# Minibinder variants against a DUF2058 domain

The target was a DUF2058 domain-containing protein from a Planctomycetota bacterium.

Target sequence: MGNLFDELKKAKLIDKKRAKQLLHEKRIEHSEQGGDTAKDKKLADKAKNFAARQEEEKQQHRSSAQAQKAASRERERRAEIRQLVASRQLGNGAAGSKRWHFRAPSGALPFLPVNDTTSRRLQVGEYAIIRDPAVTWPRYVIIPRDVALKLREVEEGAICWLA

Starting binder sequence: NRELRQLRRLLKFILRFLRKNPGSKNAEEFSREARQLMRAIDELESAIEASGGHASSDERDEINKIAERVFLLLNRIDNDAEEEKSQ

The two are predicted to dock like this:
Amino acid sequence: MGNLFDELKKAKLIDKKRAKQLLHEKRIEHSEQGGDTAKDKKLADKAKNFAARQEEEKQQHRSSAQAQKAASRERERRAEIRQLVASRQLGNGAAGSKRWHFRAPSGALPFLPVNDTTSRRLQVGEYAIIRDPAVTWPRYVIIPRDVALKLREVEEGAICWLA
Amino acid sequence: NRELRQLRRLLKFILRFLRKNPGSKNAEEFSREARQLMRAIDELESAIEASGGHASSDERDEINKIAERVFLLLNRIDNDAEEEKSQ
Repeated sequence: MGNLFDELKKAKLIDKKRAKQLLHEKRIEHSEQGGDTAKDKKLADKAKNFAARQEEEKQQHRSSAQAQKAASRERERRAEIRQLVASRQLGNGAAGSKRWHFRAPSGALPFLPVNDTTSRRLQVGEYAIIRDPAVTWPRYVIIPRDVALKLREVEEGAICWLA
Repeated sequence: NRELRQLRRLLKFILRFLRKNPGSKNAEEFSREARQLMRAIDELESAIEASGGHASSDERDEINKIAERVFLLLNRIDNDAEEEKSQ
């Protein structure tokens, strides 16, 4: 039979902050023994503690709902941009006998085979090299500048080359 | 700083390559740019060391700008060499 306190942590019904607060309240109970005036103050302190806890829970719910909505909008925008990267990336038609060297986020110095047109466009910033966000392994693709600027807004670390 | 050491290593390679190929297209221009970038790296490393070894946000931006110029230079040199082969 596990400790009820530990089971409440597992169910995420209380967090570490609330667990510390419960322990603190136990210590306060040991330190008090008074008359009628102390009983009224104890009841008032408990009411304050309930009101403060209730307000903290309301604020935490508002913050959580706002964060969830923002996360949903971010997921939708990232999905849209990943579709643009997939549809607008250059294929084998950009390849050629030249090499375009760049610095990967890992610090590696890879290159892509490119033709003359692609090389010139990378040089002047009409094309960019990015780490494909649709996969978890390092895949580098060439995309037009306008797609790269959109990707930079949501995932700046994916940009490997943008003049 | 690890990134600046990598960039310096690349610039030393570039300068060595240009010295071995003095008649290559734009060799003097590329050598001048490489030396200018080496000085920029030296100044930036000194500034970072003077402030305790941690690059500030502005100094990280400078590292990125220097890196862009180094890779533009590298790719221009590599492309010129490839064009000479195809003729």

All structures and binding effects described here were computed, not measured.

## Helices 1 and 3 at the target's strands and loops

The first variant was Q6F/N79H. In the starting binder, Q6 grazed target G107, while N79 rested against target K98 and hydrogen-bonded to S119. Predicted affinity was about unchanged, and the starting design remained the parent. F6 reached target R103, and H79 kept the old contacts while adding target W100 and a hydrogen bond to the R99 backbone. However, the binder shifted, pulling its L10 off target L109 and loosening its hold on target H101, which may have cancelled the gains.

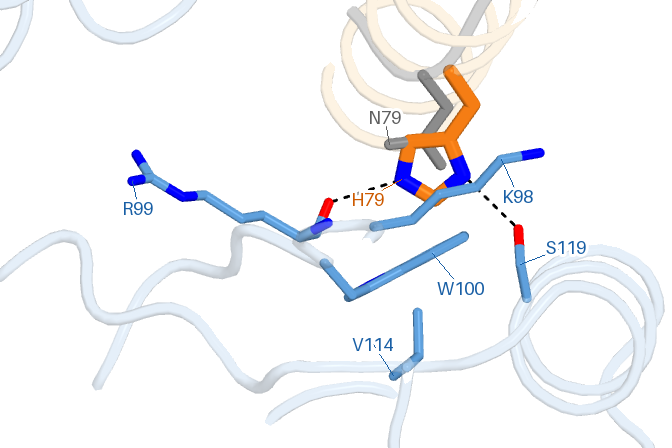
N79H near target K98, R99, W100 and S119, with the old binder overlaid on the new pose, the old side chain gray, the new one orange and target residues blue. Throughout, dashed lines are the polar contacts of just the one model drawn; the description keeps to bonds found in a majority of the models.

N79E/E82L/E83D changed the end of helix 3, where N79 touched target K98 and S119, E82 brushed S97 and K98, and E83 formed a salt bridge with K98. The variant ranked lower than the parent. The model could not place it reliably, leaving the cause open, though rearranging the polar groups around the target lysine may have been unfavorable.

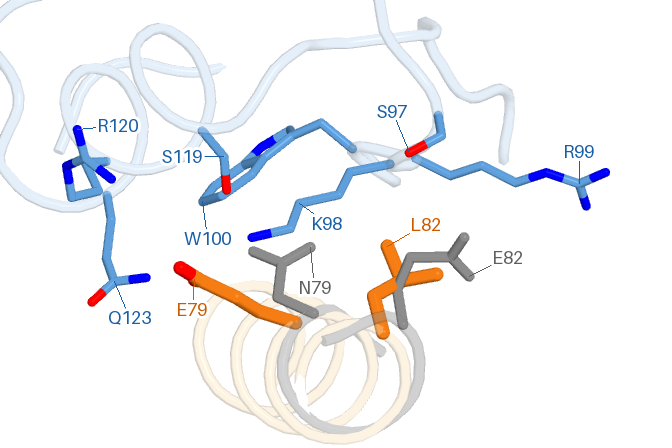
N79E and E82L overlaid on the parent's pose, near target S97, K98 and S119.

In E3K/F71P, the replaced E3 had formed a salt bridge with target R103, and F71 had nestled among target H101, F102, R103, L109 and W161. By the model, this variant was far less likely to bind. No dependable pose emerged. Either mutation could be responsible, since lysine brings a positive charge toward the arginine and proline tends to break a helix.

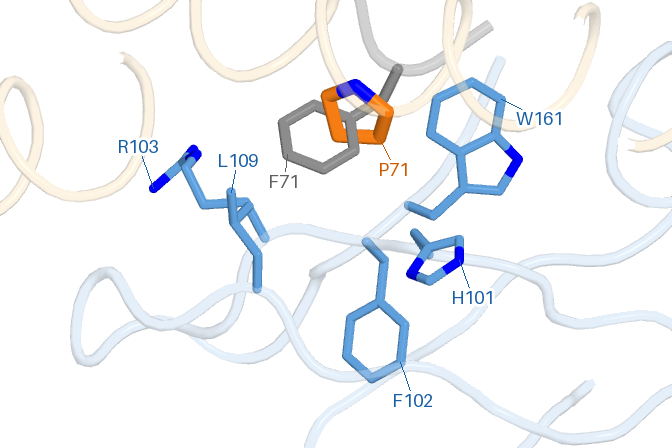
F71P among target H101, F102, R103, L109 and W161.

Q6F/E83D combined changes at the glutamine near target G107 and the glutamate paired with target K98. It scored above the starting design and became the parent. F6 lay against target R103 and L109, while D83 kept the K98 salt bridge despite sitting near the target's acidic D116. The binder shifted, and its L10 left target L109. The ring's added contact surface plausibly helped, but Q6F had brought no net gain alongside N79H, so neither mutation could take sole credit.

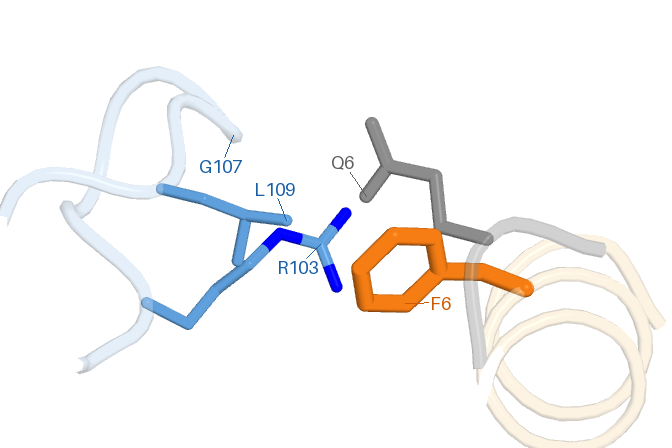
Q6F beside target R103, G107 and L109.

## The face of helix 3 and its neighbors

L72F/L74F/D78Y introduced aromatic rings along helix 3. Parent L72 touched target W100, Q123 and W161, L74 had no consistent partner, and D78 formed a salt bridge with target R99 and a hydrogen bond to H101. Predicted affinity was much lower. The complex could not be modelled with confidence; crowding by the rings and loss of the aspartate's polar bonds were both possible causes.

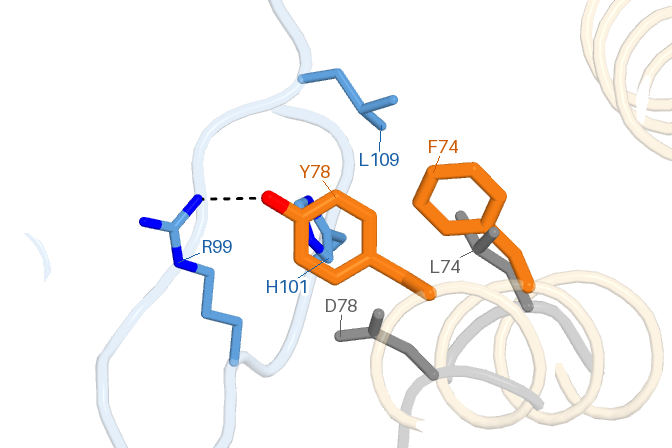
D78Y and L74F near target R99, H101 and L109.

F71L/E82M replaced the ring lying between target H101, R103, L109 and W161, along with a glutamate that now leaned on target K98. This variant ranked far below the parent, and its placement was uncertain. Leucine may have fitted the site poorly, although methionine also removed an acid from a basic patch.

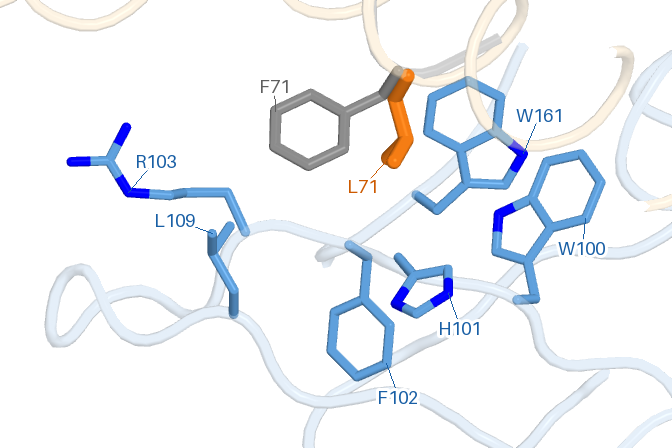
F71L overlaid on the parent's pose, among target H101, F102, R103, L109 and W161.

In D58E/E59T/N79H, the two original acids had no regular contact with the target, while N79 met target K98 and S119. The ranking hardly moved, so the parent was kept. E58 and T59 stayed out of the interface. H79 again added target W100 and the R99 backbone, but binder L72 lost W100, suggesting that one contact had been traded for another.

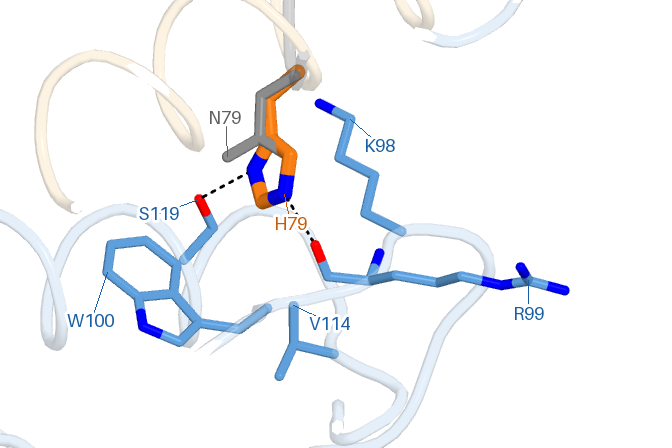
N79H near target K98, R99, W100 and S119, with the old binder overlaid on the new pose.

E3D/E82M altered the glutamates that met target R103 and K98, respectively. The pair was expected to reduce affinity. D3 preserved its salt bridge, but the binder shifted and M82 only skimmed target S97, K98 and R99. A neutral side chain probably suited this basic stretch less well. Because E82M appeared here with a smaller penalty, F71L had likely contributed to the earlier steep drop.

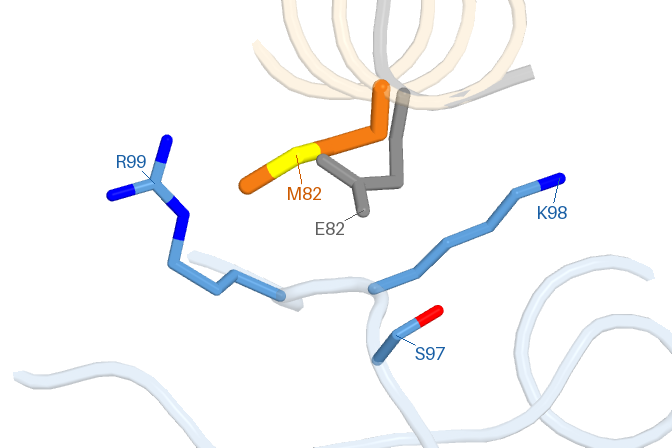
E82M beside target S97, K98 and R99.

N75L/R76Q/D78G changed the middle of the contact face. N75 had touched target W100 and hydrogen-bonded to the H101 backbone, R76 had grazed Q123, and D78 had bonded to R99 and H101. The variant scored far below the parent and gave no trustworthy pose. Neither leucine nor glycine can make those side-chain bonds, and glycine also tends to destabilize helices, which together could explain the result.

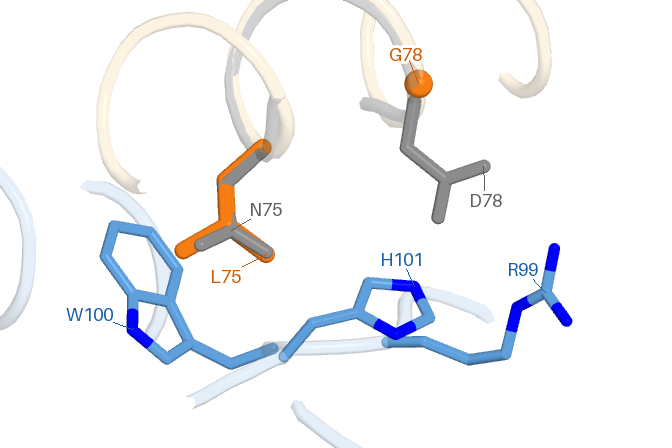
N75L and D78G overlaid on the parent's pose, next to target R99, W100 and H101.

E3D/P22A/N79H involved the partner of target R103, a loop proline outside the interface, and the asparagine beside target K98 and S119. Predicted affinity fell. H79 made its usual extra contacts, and binder L72 again lost target W100. This time D3 had no lasting contact with the target. Since N79H had appeared in neutral variants, the missing salt bridge was a reasonable suspect, though P22A could also have mattered.

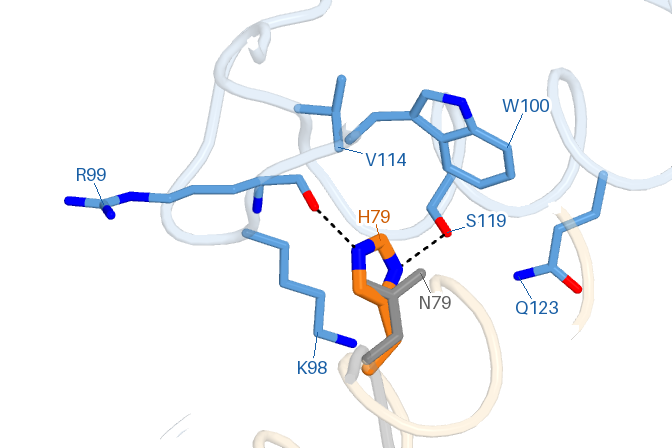
N79H near target K98, R99, W100 and S119, with the old binder overlaid on the new pose.

With E3G/L74V/E82V, the affected residues were the glutamates at target R103 and K98 and a leucine without a regular partner. The model judged this variant much less likely to bind. V74 gained target H101, but G3 made no contact and V82 only brushed target S97 and K98. Losing both acids probably outweighed the new contact, and glycine and valine are also poorer helix formers than the residues they replaced.

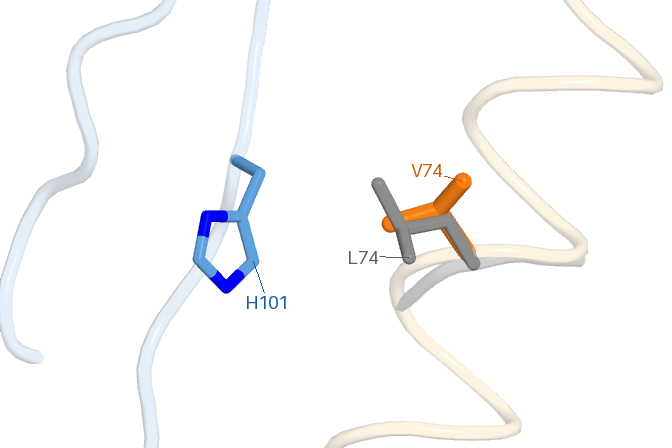
L74V next to target H101.

F6S/L74N/N75D replaced the ring against target R103 and L109, the unengaged L74, and the asparagine at target W100 and H101. It ranked much lower, with no reliable binding geometry. Serine offers little of the ring's surface, and aspartate, unlike asparagine, cannot donate a side-chain hydrogen bond to a backbone carbonyl. The separate effects could not be resolved.

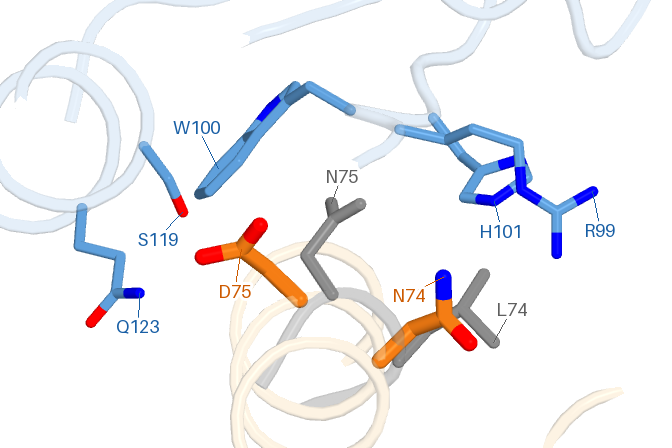
N75D and L74N overlaid on the parent's pose, near target R99, W100 and H101.

## Around target W161

In the parent of E68W/L72K, E68 lay against target W161 and A163, and L72 against W100, Q123 and W161. The mutations were expected to reduce affinity sharply. The model settled on no convincing complex. Lysine may have placed a charge in a largely nonpolar site, and tryptophan may have been too bulky beside it.

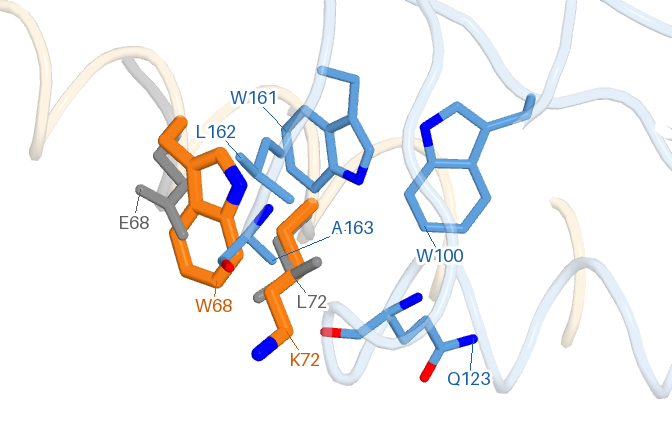
E68W and L72K overlaid on the parent's pose, near target W100, Q123, W161 and A163.

L44A/E68R/S86A changed two residues outside the interface and the glutamate against target W161 and A163. Predicted affinity was higher, and this variant became the parent. Neither alanine engaged the target, and R68 only lightly touched target W161 and L162, so the contacts did not explain the gain. Arginine might suit the carboxylate at the end of the modelled target chain better than glutamate, but the alanines could also have acted through the binder's fold.

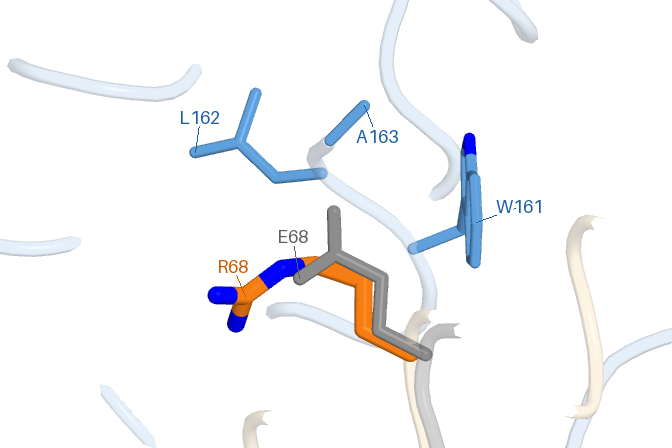
E68R beside target W161, L162 and A163.

R68L/D83E replaced the arginine near target W161 and L162 and the aspartate paired with target K98. It scored below the parent. L68 sat against target W161 and A163, but E83 barely reached K98, and binder E82 lost that lysine too. The weakened hold on K98 may have outweighed the added nonpolar contact, although losing the arginine could also have contributed.

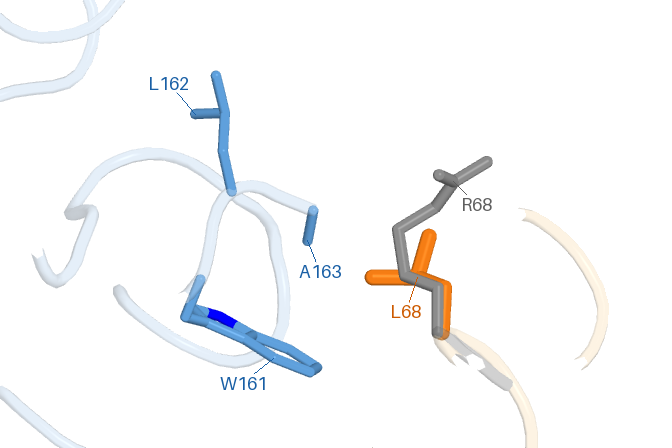
R68L beside target W161, L162 and A163.

F71I/L72I altered neighboring hydrophobic residues: F71 touched target H101, F102, R103 and L109, and L72 touched Q123 and W161. The variant ranked higher and became the parent. I71 moved its contact to target W161, while I72 kept the leucine's partners. Binder L10 regained target L109 as F6 left it. The isoleucines may have let the helices settle more snugly. An aromatic ring at 71 was evidently dispensable, and the contrast with F71L/E82M hinted that side-chain shape or neighboring residues mattered.

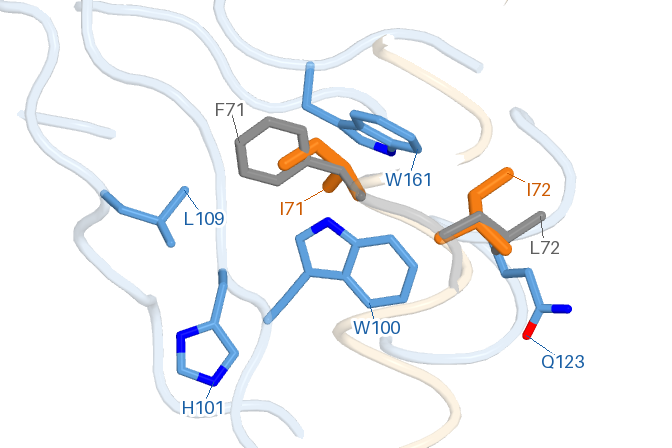
F71I and L72I near target H101, L109, Q123 and W161, with the old binder overlaid on the new pose.

L10M/I71E replaced the leucine against target L109 and the isoleucine against target W161. Predicted affinity dropped steeply, and the binder's position became uncertain. Burying a carboxylate beside the tryptophan seemed a likelier cause than the conservative methionine, though neither was tested alone.

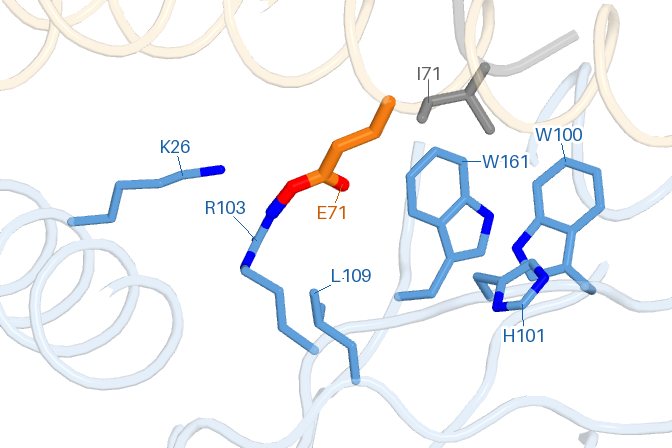
I71E near target H101, R103, L109 and W161.

## The whole interface

The best design was the F71I/L72I variant, which carried Q6F/L44A/E68R/F71I/L72I/E83D/S86A in all. It ranked far above the start, and its interface was predicted with confidence.

Final binder sequence: NRELRFLRRLLKFILRFLRKNPGSKNAEEFSREARQLMRAIDEAESAIEASGGHASSDERDEINKIARRVIILLNRIDNDAEDEKAQ

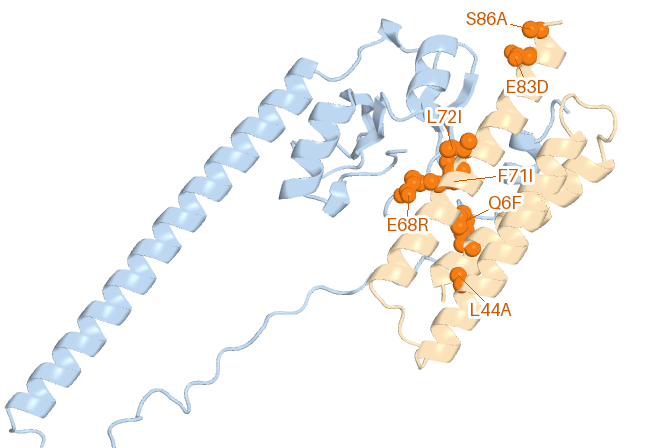
The final complex, with the target pale blue, the binder pale orange and side chains that differ from the start as orange spheres.

The predictions favored a binder whose helix 3 combines a compact hydrophobic patch with a run of polar residues. Isoleucines at 71 and 72 covered target W161, with I72 also reaching Q123 and binder R68 resting against target W161 and A163. Further along, N75 hydrogen-bonded to the target H101 backbone and N79 to target S119. The acids D78 and E82 paired with target R99, and D83 with target K98.

On helix 1, the model favored glutamate at 3 for target R103, phenylalanine at 6 against target R103 and I14, and leucine at 10 against target L109. In the final complex, binder R9 also touched target L13, and binder F17, L74 and I77 met target L4, although these contacts were not tested in isolation.

Since every variant combined mutations, the cautions are inferences. The predictions argued against proline at 71, charges at 71 or 72, added aromatic bulk at 68, 72, 74 or 78, shortening or neutralizing E3, and removing the amide at 75 or the acids facing target K98 and R99. Extra contacts alone, such as those of histidine at 79, did not raise predicted affinity.